Tuning a nanobody against a staphylococcal transcription regulator

The starting design is a nanobody that sits with its CDR2 and CDR3 loops against a charged helix on its target, a transcription regulator from Staphylococcaceae, while CDR1 reaches toward neighbouring strands and loops.

Target: MISFGQMTRVEIEKYIAETREKMRKAEMMGIENEYRVLERQALIAECYLVDLSQIEKGKIYKVISNEDLFFKVDYLKGVFAWGFFIGGDHHEEAIPVSMLQLNKRKK

Starting nanobody: EVQLVESGGGVVQPGGSLRLSCAASGFTIGGYDMAWYRQAAGIERELIASISILGSTFYVDSVKGRFTISRDNSENTMYLQMNSLRAEDTGLYYCARRDLFSNLPLYWGQGTLVTVSS

Computed backbone of the complex, before any changes:
Amino acid sequence: MISFGQMTRVEIEKYIAETREKMRKAEMMGIENEYRVLERQALIAECYLVDLSQIEKGKIYKVISNEDLFFKVDYLKGVFAWGFFIGGDHHEEAIPVSMLQLNKRKK
Amino acid sequence: EVQLVESGGGVVQPGGSLRLSCAASGFTIGGYDMAWYRQAAGIERELIASISILGSTFYVDSVKGRFTISRDNSENTMYLQMNSLRAEDTGLYYCARRDLFSNLPLYWGQGTLVTVSS
Repeated sequence: MISFGQMTRVEIEKYIAETREKMRKAEMMGIENEYRVLERQALIAECYLVDLSQIEKGKIYKVISNEDLFFKVDYLKGVFAWGFFIGGDHHEEAIPVSMLQLNKRKK
Repeated sequence: EVQLVESGGGVVQPGGSLRLSCAASGFTIGGYDMAWYRQAAGIERELIASISILGSTFYVDSVKGRFTISRDNSENTMYLQMNSLRAEDTGLYYCARRDLFSNLPLYWGQGTLVTVSS
């Protein structure tokens, strides 16, 4: 059982890298369930690398996805952002904070 | 409340095409892993295609190159484009939303029937 909250940043980064390598192997072998489980584990681990202070209440963020999807943050609870997706019914939902595209790097 | 409603099934000749729809309500479809399953008579439901929260797709070998899974977040609807249909594609087609942590398909639609026959 892995508790990401007890790990250092370096340990979490190593876990993510190893998990992504396992994902590449699962994809090559066509093992869908293993790939999806590993993908989920990496998303959750990435939440513990996010500087939560960069997330502002009321601000709209692009969701990390190959689709155009935006999320307005109402509040945070643990490593989850609560709010709603833009363009939808404004139903309150929670997503991992790792899914928010933050401006932590300039391009 | 979470609801999924499949539509677009019907009777089609071998080699034909159908497009299935899965309309979602109570959640935003692009925020979850979604999948299409198929159930032939006397057989357990089998995964045929999935699309992840990140938008990546997967297909089982029997449908690769013939079926395309997609979703449209503005319509809150997932699709399955089925081309070059074969008799063995006959069955009930279900869409499912997978749980965020367990990846289990905990929410299902009612199914839409696809019959491929001459």

Numbering runs sequentially along each chain, without an antibody scheme. The target helix presents E32, R36, E39 and R40, and the strands offer hydrophobic L69 and F85. Nothing here is measured in a lab: every structure and every outcome is a computed prediction. Each mutant is compared with the working design, the best so far.

Problem: Nanobody I53 rests on target M99, while L54 lies against target E39 and makes a backbone hydrogen bond to N66. What comes of I to S at position 53 with L to R at position 54?

Solution: The mutant ranks worse. R54 forms a salt bridge with target E46 but approaches the target's positive R20, and S53 only grazes M99. Lost packing and lost bonds to N66 probably outweigh the new bridge.

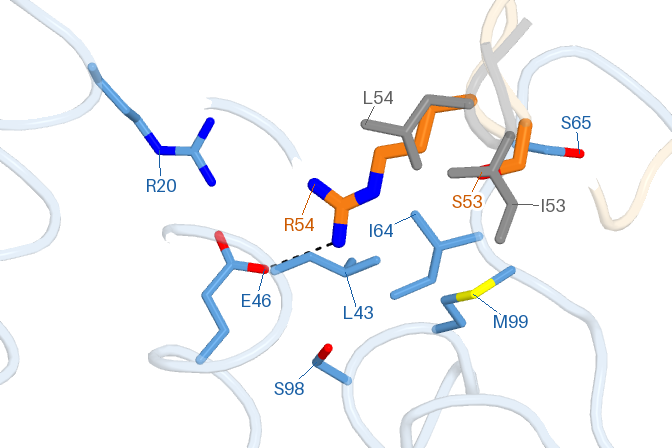
I to S at position 53 and L to R at position 54, with old side chains gray, new ones orange and target residues, including R20, E46 and M99, blue. Here and below, any dashes link polar atoms that lie close in one sampled model; only those that persist from model to model count as bonds in the text.

Problem: In CDR3, F101 lies against target I44 and F80. What does F to A at position 101 do?

Solution: Computed binding holds about level. A101 merely brushes target R40, so the ring's contacts seem dispensable here. The working design stays as it is.

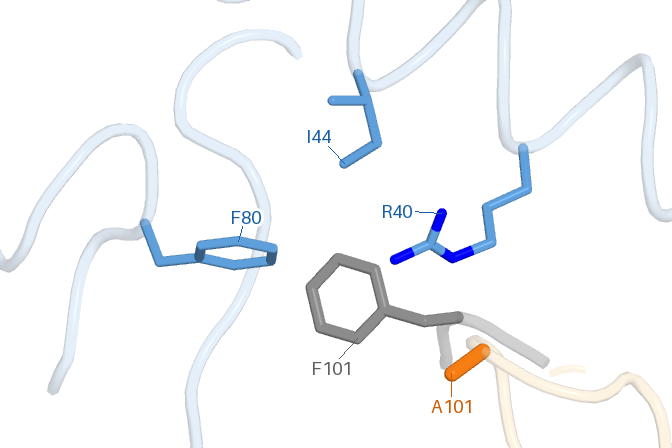
F to A at position 101, with target R40, I44 and F80.

Problem: Nanobody T28 touches target F85, both T28 and Y32 hydrogen-bond to target E93, and F58 covers target G30 and E32. How about T to F at position 28, Y to A at position 32 and F to S at position 58?

Solution: The ranking hardly moves. F28 spreads over target L69, F85, G87 and G88, while A32 and S58 largely lose touch. Gains and losses may cancel, and none of the three is kept.

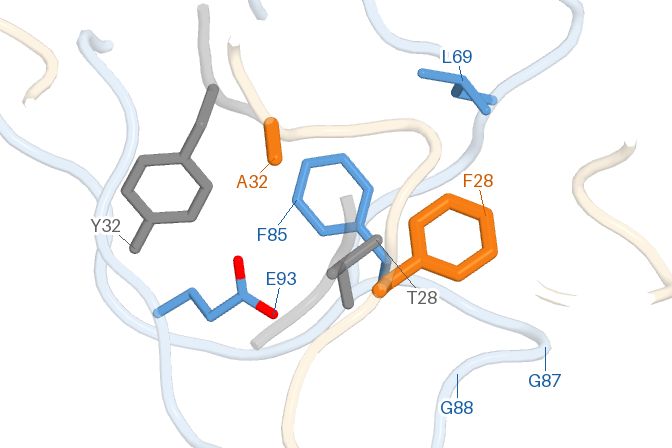
T to F at position 28 and Y to A at position 32, near target F85 and E93.

Problem: S56 in CDR2 hydrogen-bonds to target R36 through both backbone and side chain. How does S to R at position 56 fare?

Solution: Predicted affinity is lower. R56 engages target Y35 but gives up the side-chain bond to R36, and nanobody L54 loses its bond to target N66. A long, positive side chain may be a poor neighbour for the target's arginine.

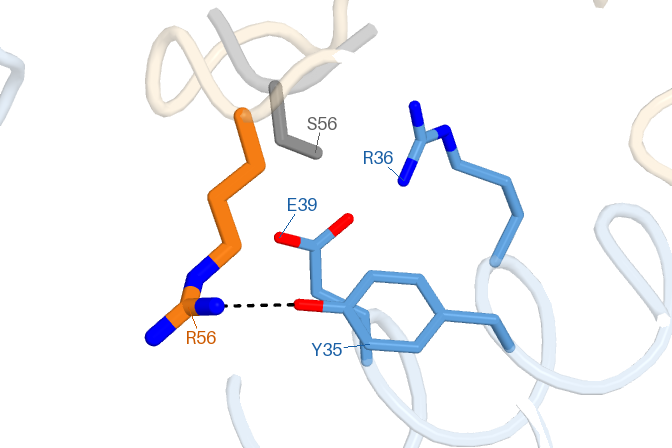
S to R at position 56, beside target Y35, R36 and E39.

Problem: Nanobody S50 hydrogen-bonds to target E32 and R36, and F101 meets target I44 and F80. What follows from S to I at position 50 with F to Y at position 101?

Solution: This pair comes out behind in the prediction. The nanobody shifts, I50 leans on target E32, and Y101 finds no lasting contact. Isoleucine has no hydroxyl to offer the charged helix, a plausible cause, though the two mutations are not separated.

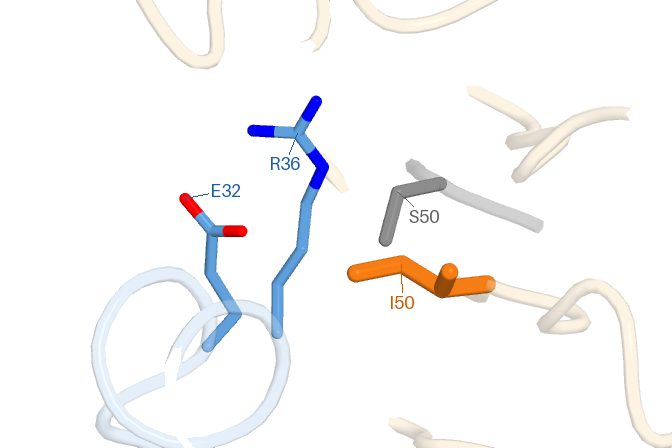
S to I at position 50, with target E32 and R36.

Problem: Alongside S50 and its bonds, nanobody S52 touches target R36 and bonds to E39, and I53 meets target M99. What about S to H at position 50, S to E at position 52 and I to V at position 53?

Solution: Computed binding goes down. H50 still bonds to target E32, and V53 trades M99 packing for a backbone bond to target N66. E52 pairs with target R36 but sits near E39, where repulsion may undo the benefit.

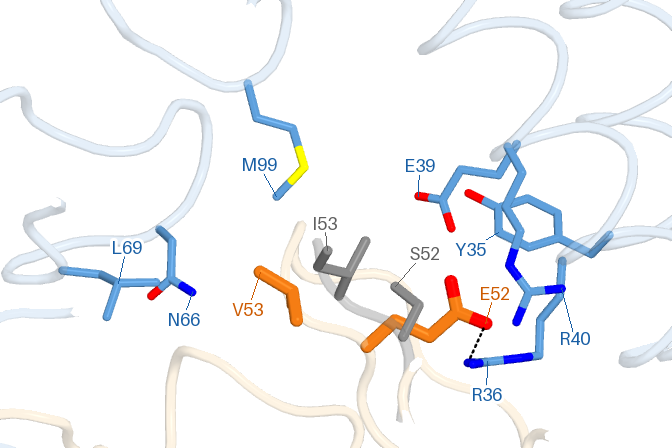
S to E at position 52 and I to V at position 53, near target R36, E39 and M99.

Problem: Nanobody L100 lies along target R40 and bonds to it by the backbone, while N103 touches target R36. What is the effect of L to M at position 100 with N to D at position 103?

Solution: The prediction is essentially unchanged, and neither is kept. M100 holds the R40 contacts and adds target P96, while D103 only skims the helix.

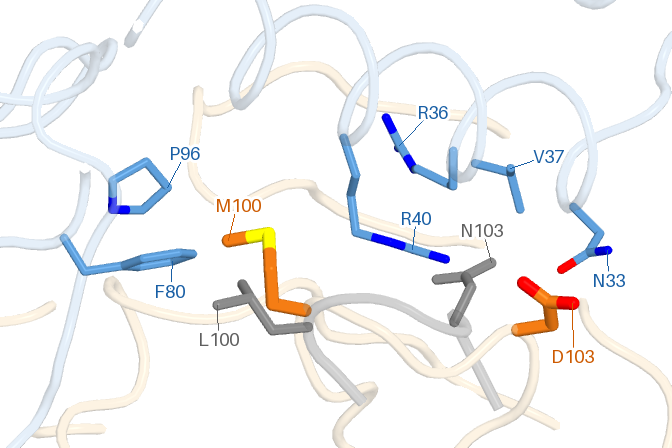
L to M at position 100 and N to D at position 103, near target R36, R40 and P96.

Problem: Nanobody L54 contacts target E39 and N66, and L100 contacts target R40. What happens with L to V at position 54 and L to Q at position 100?

Solution: The mutant ranks better and becomes the working design. V54 settles against target L43 and M99, while Q100 makes only glancing contact. Valine's hydrophobic surroundings are the likelier explanation, although it is not tested alone.

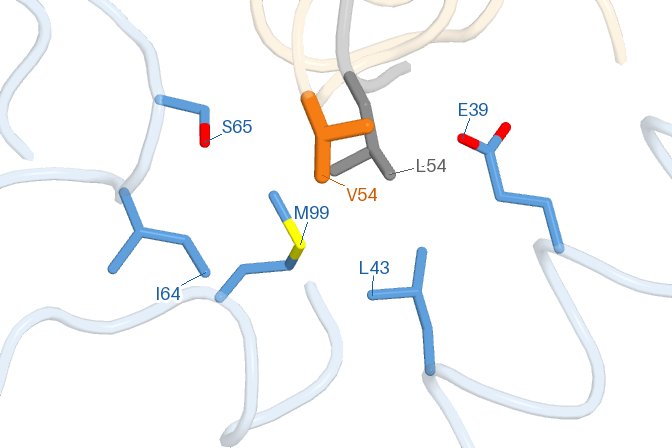
L to V at position 54, among target E39, L43 and M99.

Problem: T28 in CDR1 rests on target F85. Where does T to I at position 28 lead?

Solution: Predicted affinity is higher, and I28 is carried forward. It contacts target L69, F85 and G88, and replacing a hydroxyl with hydrocarbon probably suits this greasy patch. Elsewhere, nanobody G30 and N73 gain hydrogen bonds to target N66, and V54 reaches target I64.

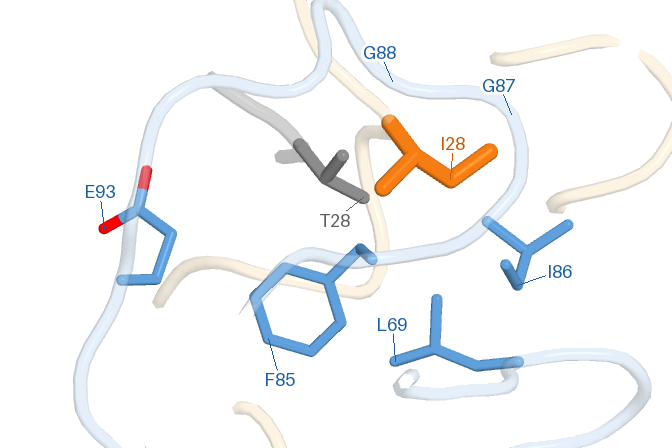
T to I at position 28, with target L69, F85 and G88.

Problem: Nanobody F101 now leans on target R40. What does F to I at position 101 change?

Solution: The mutant ranks about the same, so F101 stays. I101 has no consistent partner, again suggesting that this side chain contributes little.

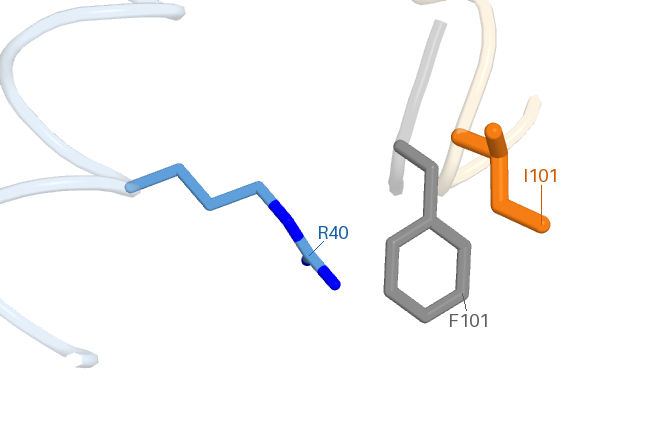
F to I at position 101, beside target R40.

Problem: Nanobody Y32 bonds to target E93, S50 bonds to target E32 and R36, and G55 grazes target S65. How do Y to K at position 32, S to R at position 50 and G to L at position 55 fare together?

Solution: Computed binding goes down sharply. K32 forms a salt bridge with target E93, R50 bridges to target E32 and E39, and L55 meets target S65 and N66. Yet nanobody G30 and S52 lose hydrogen bonds and I28 leaves target L69, so the added bulk may disturb the wider fit.

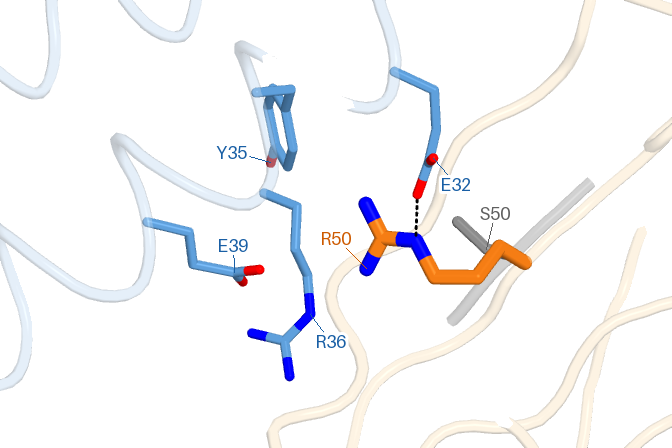
S to R at position 50, among target E32, Y35, R36 and E39.

Problem: Nanobody N103 now bonds to target E32 as well as touching R36. What about N to H at position 103?

Solution: Predicted affinity is much the same, and N103 remains. H103 lies against target R36 and V37 without the E32 bond, which therefore seems replaceable.

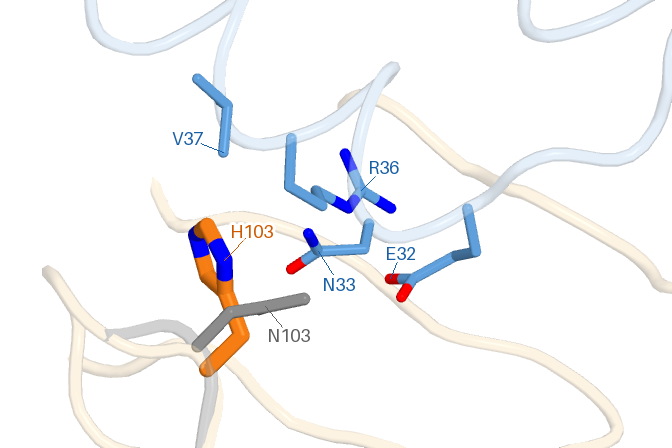
N to H at position 103, near target E32, R36 and V37.

Problem: Nanobody I28 covers target L69, F85 and G88, the G30 backbone bonds to target N66, and N103 meets target E32 and R36. What comes of I to F at position 28, G to E at position 30 and N to Q at position 103?

Solution: The mutant ranks far worse. E30 takes over target L69 from position 28 and drops the N66 bond, while Q103 disengages. Since position 103 tolerates other changes, crowding in CDR1 is the likelier cause.

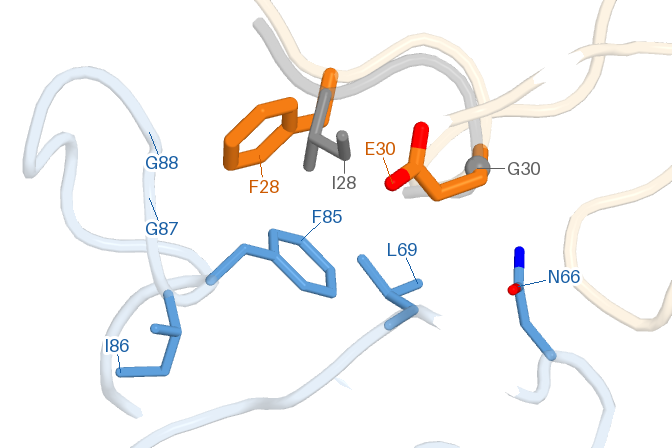
I to F at position 28 and G to E at position 30, near target N66, L69 and F85.

Problem: Nanobody G30 bonds to target N66, G31 skims target L69 and F85, and S52 bonds to target E39. What happens with G to V at position 30, G to F at position 31 and S to D at position 52?

Solution: It comes out far behind in the prediction. V30 touches target E67 and L69, and F31 occupies the L69 and F85 patch, apparently displacing nanobody I28. D52 pairs with target R36 but faces the same E39 repulsion as glutamate does. Either loop could be responsible.

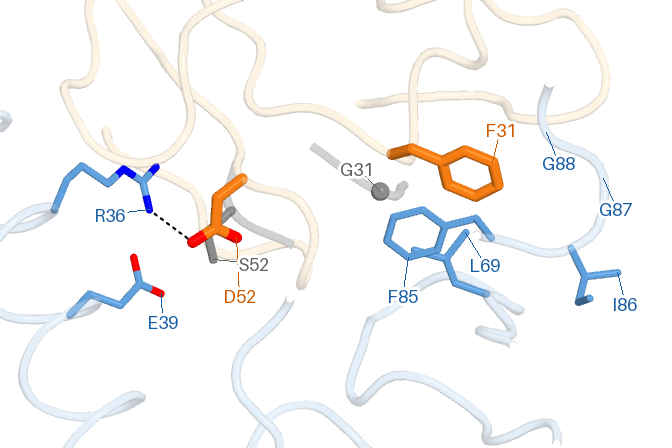
G to F at position 31 and S to D at position 52, with target R36, E39, L69 and F85.

Problem: Nanobody S56 bonds to target R36 and E39, Q100 brushes target R40 and A94, and N103 contacts target E32 and R36. How about S to N at position 56, Q to W at position 100 and N to G at position 103?

Solution: Computed binding goes up, and all three join the working design. W100 spans target R40, L43, I44, P96 and M99, with a backbone bond to R40. N56 keeps bonds to target R36 and E39 and adds packing against Y35, while G103 lets go. Tryptophan's broad ring plausibly helps by covering hydrophobic surface, but its share is not isolated.

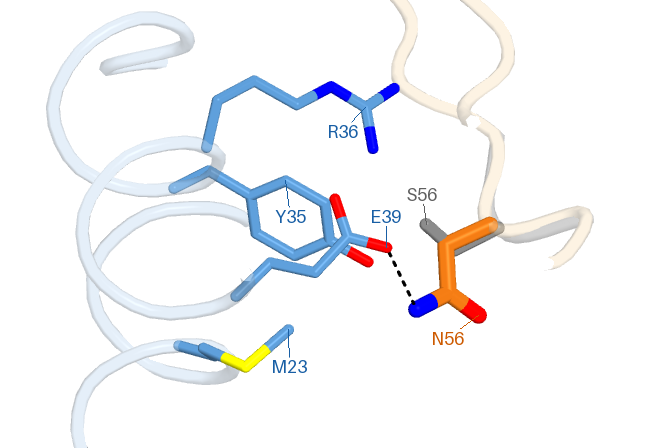
S to N at position 56, beside target Y35, R36 and E39.

Problem: Nanobody R98 forms a salt bridge with target E32, close to positive R36, and W100 covers the patch around target L43. What follows from R to M at position 98 with W to I at position 100?

Solution: Predicted affinity is much lower. M98 has no stable contact, and I100 reaches only target R40. Losing the bridge, the hydrophobic coverage or both could explain the drop.

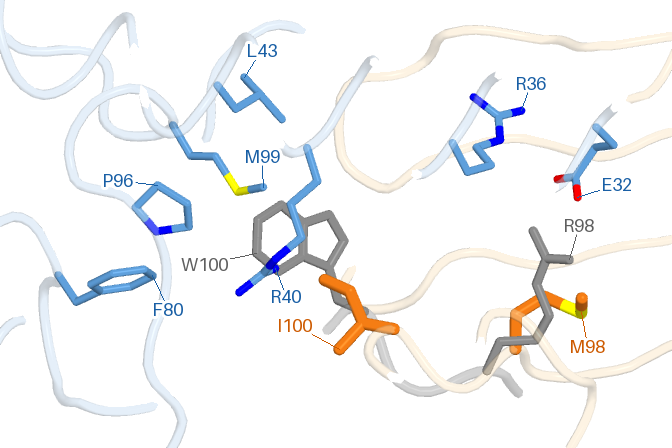
R to M at position 98 and W to I at position 100, with target E32, R40, L43 and P96.

Problem: Nanobody I28 sits on the target's F85 patch, V54 on target L43, I64 and M99, and W100 across the adjoining surface. What is the effect of I to N at position 28, V to L at position 54 and W to L at position 100?

Solution: This mutant ranks much worse, and the nanobody repositions. N28 hydrogen-bonds to target D89, H91 and E93, L54 makes backbone bonds to target S65 and N66, and L100 retains only target R40. The new polar contacts seem a poor exchange for the lost hydrophobic packing.

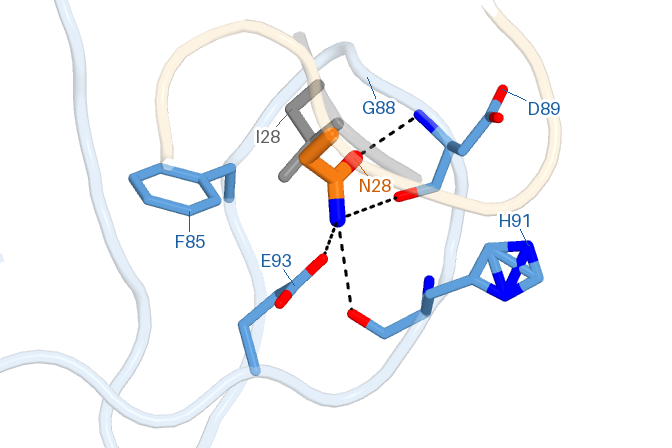
I to N at position 28, with the old binder overlaid on the new pose, near target F85, D89, H91 and E93.

Problem: Nanobody F101 now touches target F80 and bonds to R40 through its backbone. What does F to Y at position 101 do alone?

Solution: Computed binding barely changes, and F101 stays. Y101 keeps the backbone bond but leaves target F80. That tolerance hints that isoleucine at position 50 causes the loss in the earlier pairing, though the background differs.

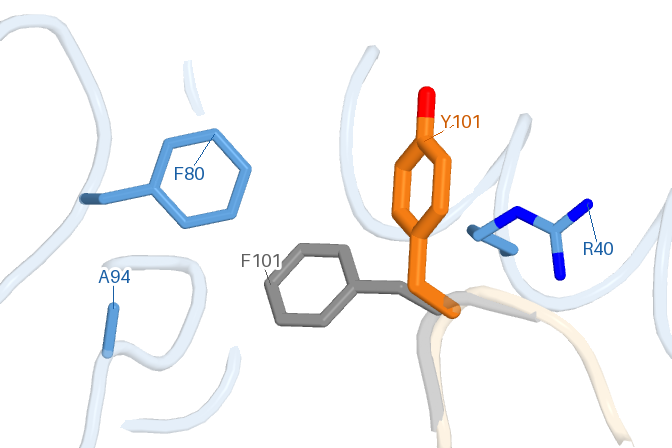
F to Y at position 101, with target R40, F80 and A94.

Problem: Nanobody G26 grazes target D89, N56 engages target Y35, R36 and E39, and F101 meets target R40 and F80. What about G to K at position 26, N to F at position 56 and F to L at position 101?

Solution: Predicted affinity is far lower. K26 still hardly reaches target D89, and L101 rests on target R40. F56 contacts target M23, Y35 and E39 without hydrogen bonds. With position 101 so forgiving, bulk and lost bonding at 56 are the leading suspects, though K26 may contribute.

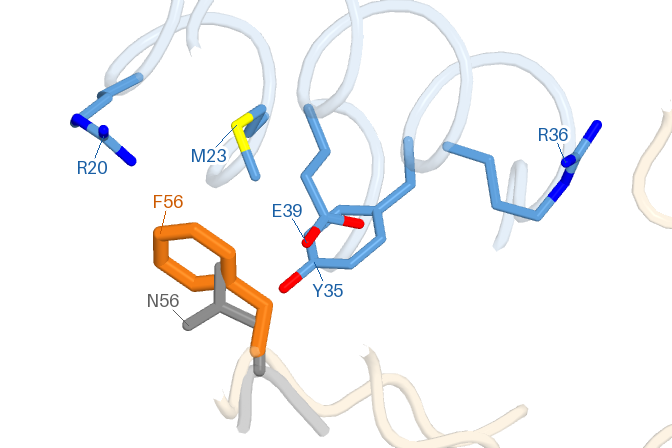
N to F at position 56, among target M23, Y35, R36 and E39.

The best design overall carries I28, V54, N56, W100 and G103. It ranks far better than the start, and its interface is predicted with confidence.

Final nanobody: EVQLVESGGGVVQPGGSLRLSCAASGFIIGGYDMAWYRQAAGIERELIASISIVGNTFYVDSVKGRFTISRDNSENTMYLQMNSLRAEDTGLYYCARRDWFSGLPLYWGQGTLVTVSS

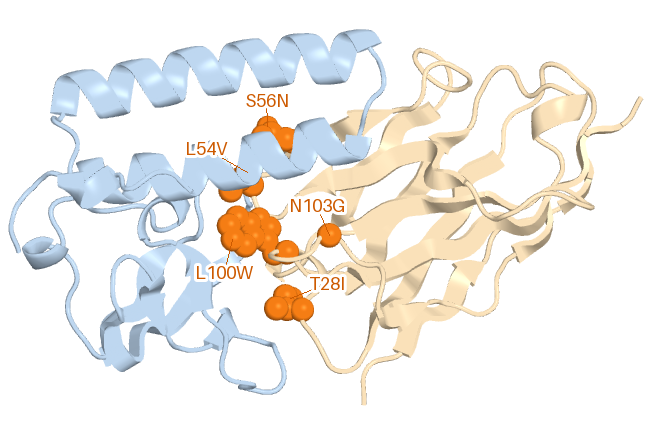
The final complex, with the target pale blue, the nanobody pale orange and side chains that differ from the start as orange spheres.

The predictions favor a binder that covers two hydrophobic areas of this target. One, around target L69 and F85, suits isoleucine at nanobody position 28, the only gain traced to a single mutation. The other, around target L43 and M99, takes a compact valine at 54 and a broad tryptophan at 100, each introduced alongside other mutations.

Along the charged helix, the predictions favor small polar side chains: nanobody S50, S52 and N56 hydrogen-bond among target E32, R36 and E39, while R98 supplies a salt bridge to E32. Nanobody positions 101 and 103 accept varied side chains.

The changes to avoid, judging mostly from combined mutations, are bulk at nanobody positions 50 and 56, an acid at 52 beside target E39, and replacement of G30, whose backbone bonds to target N66. Extra salt bridges do not rescue computed binding when they cost existing packing and hydrogen bonds.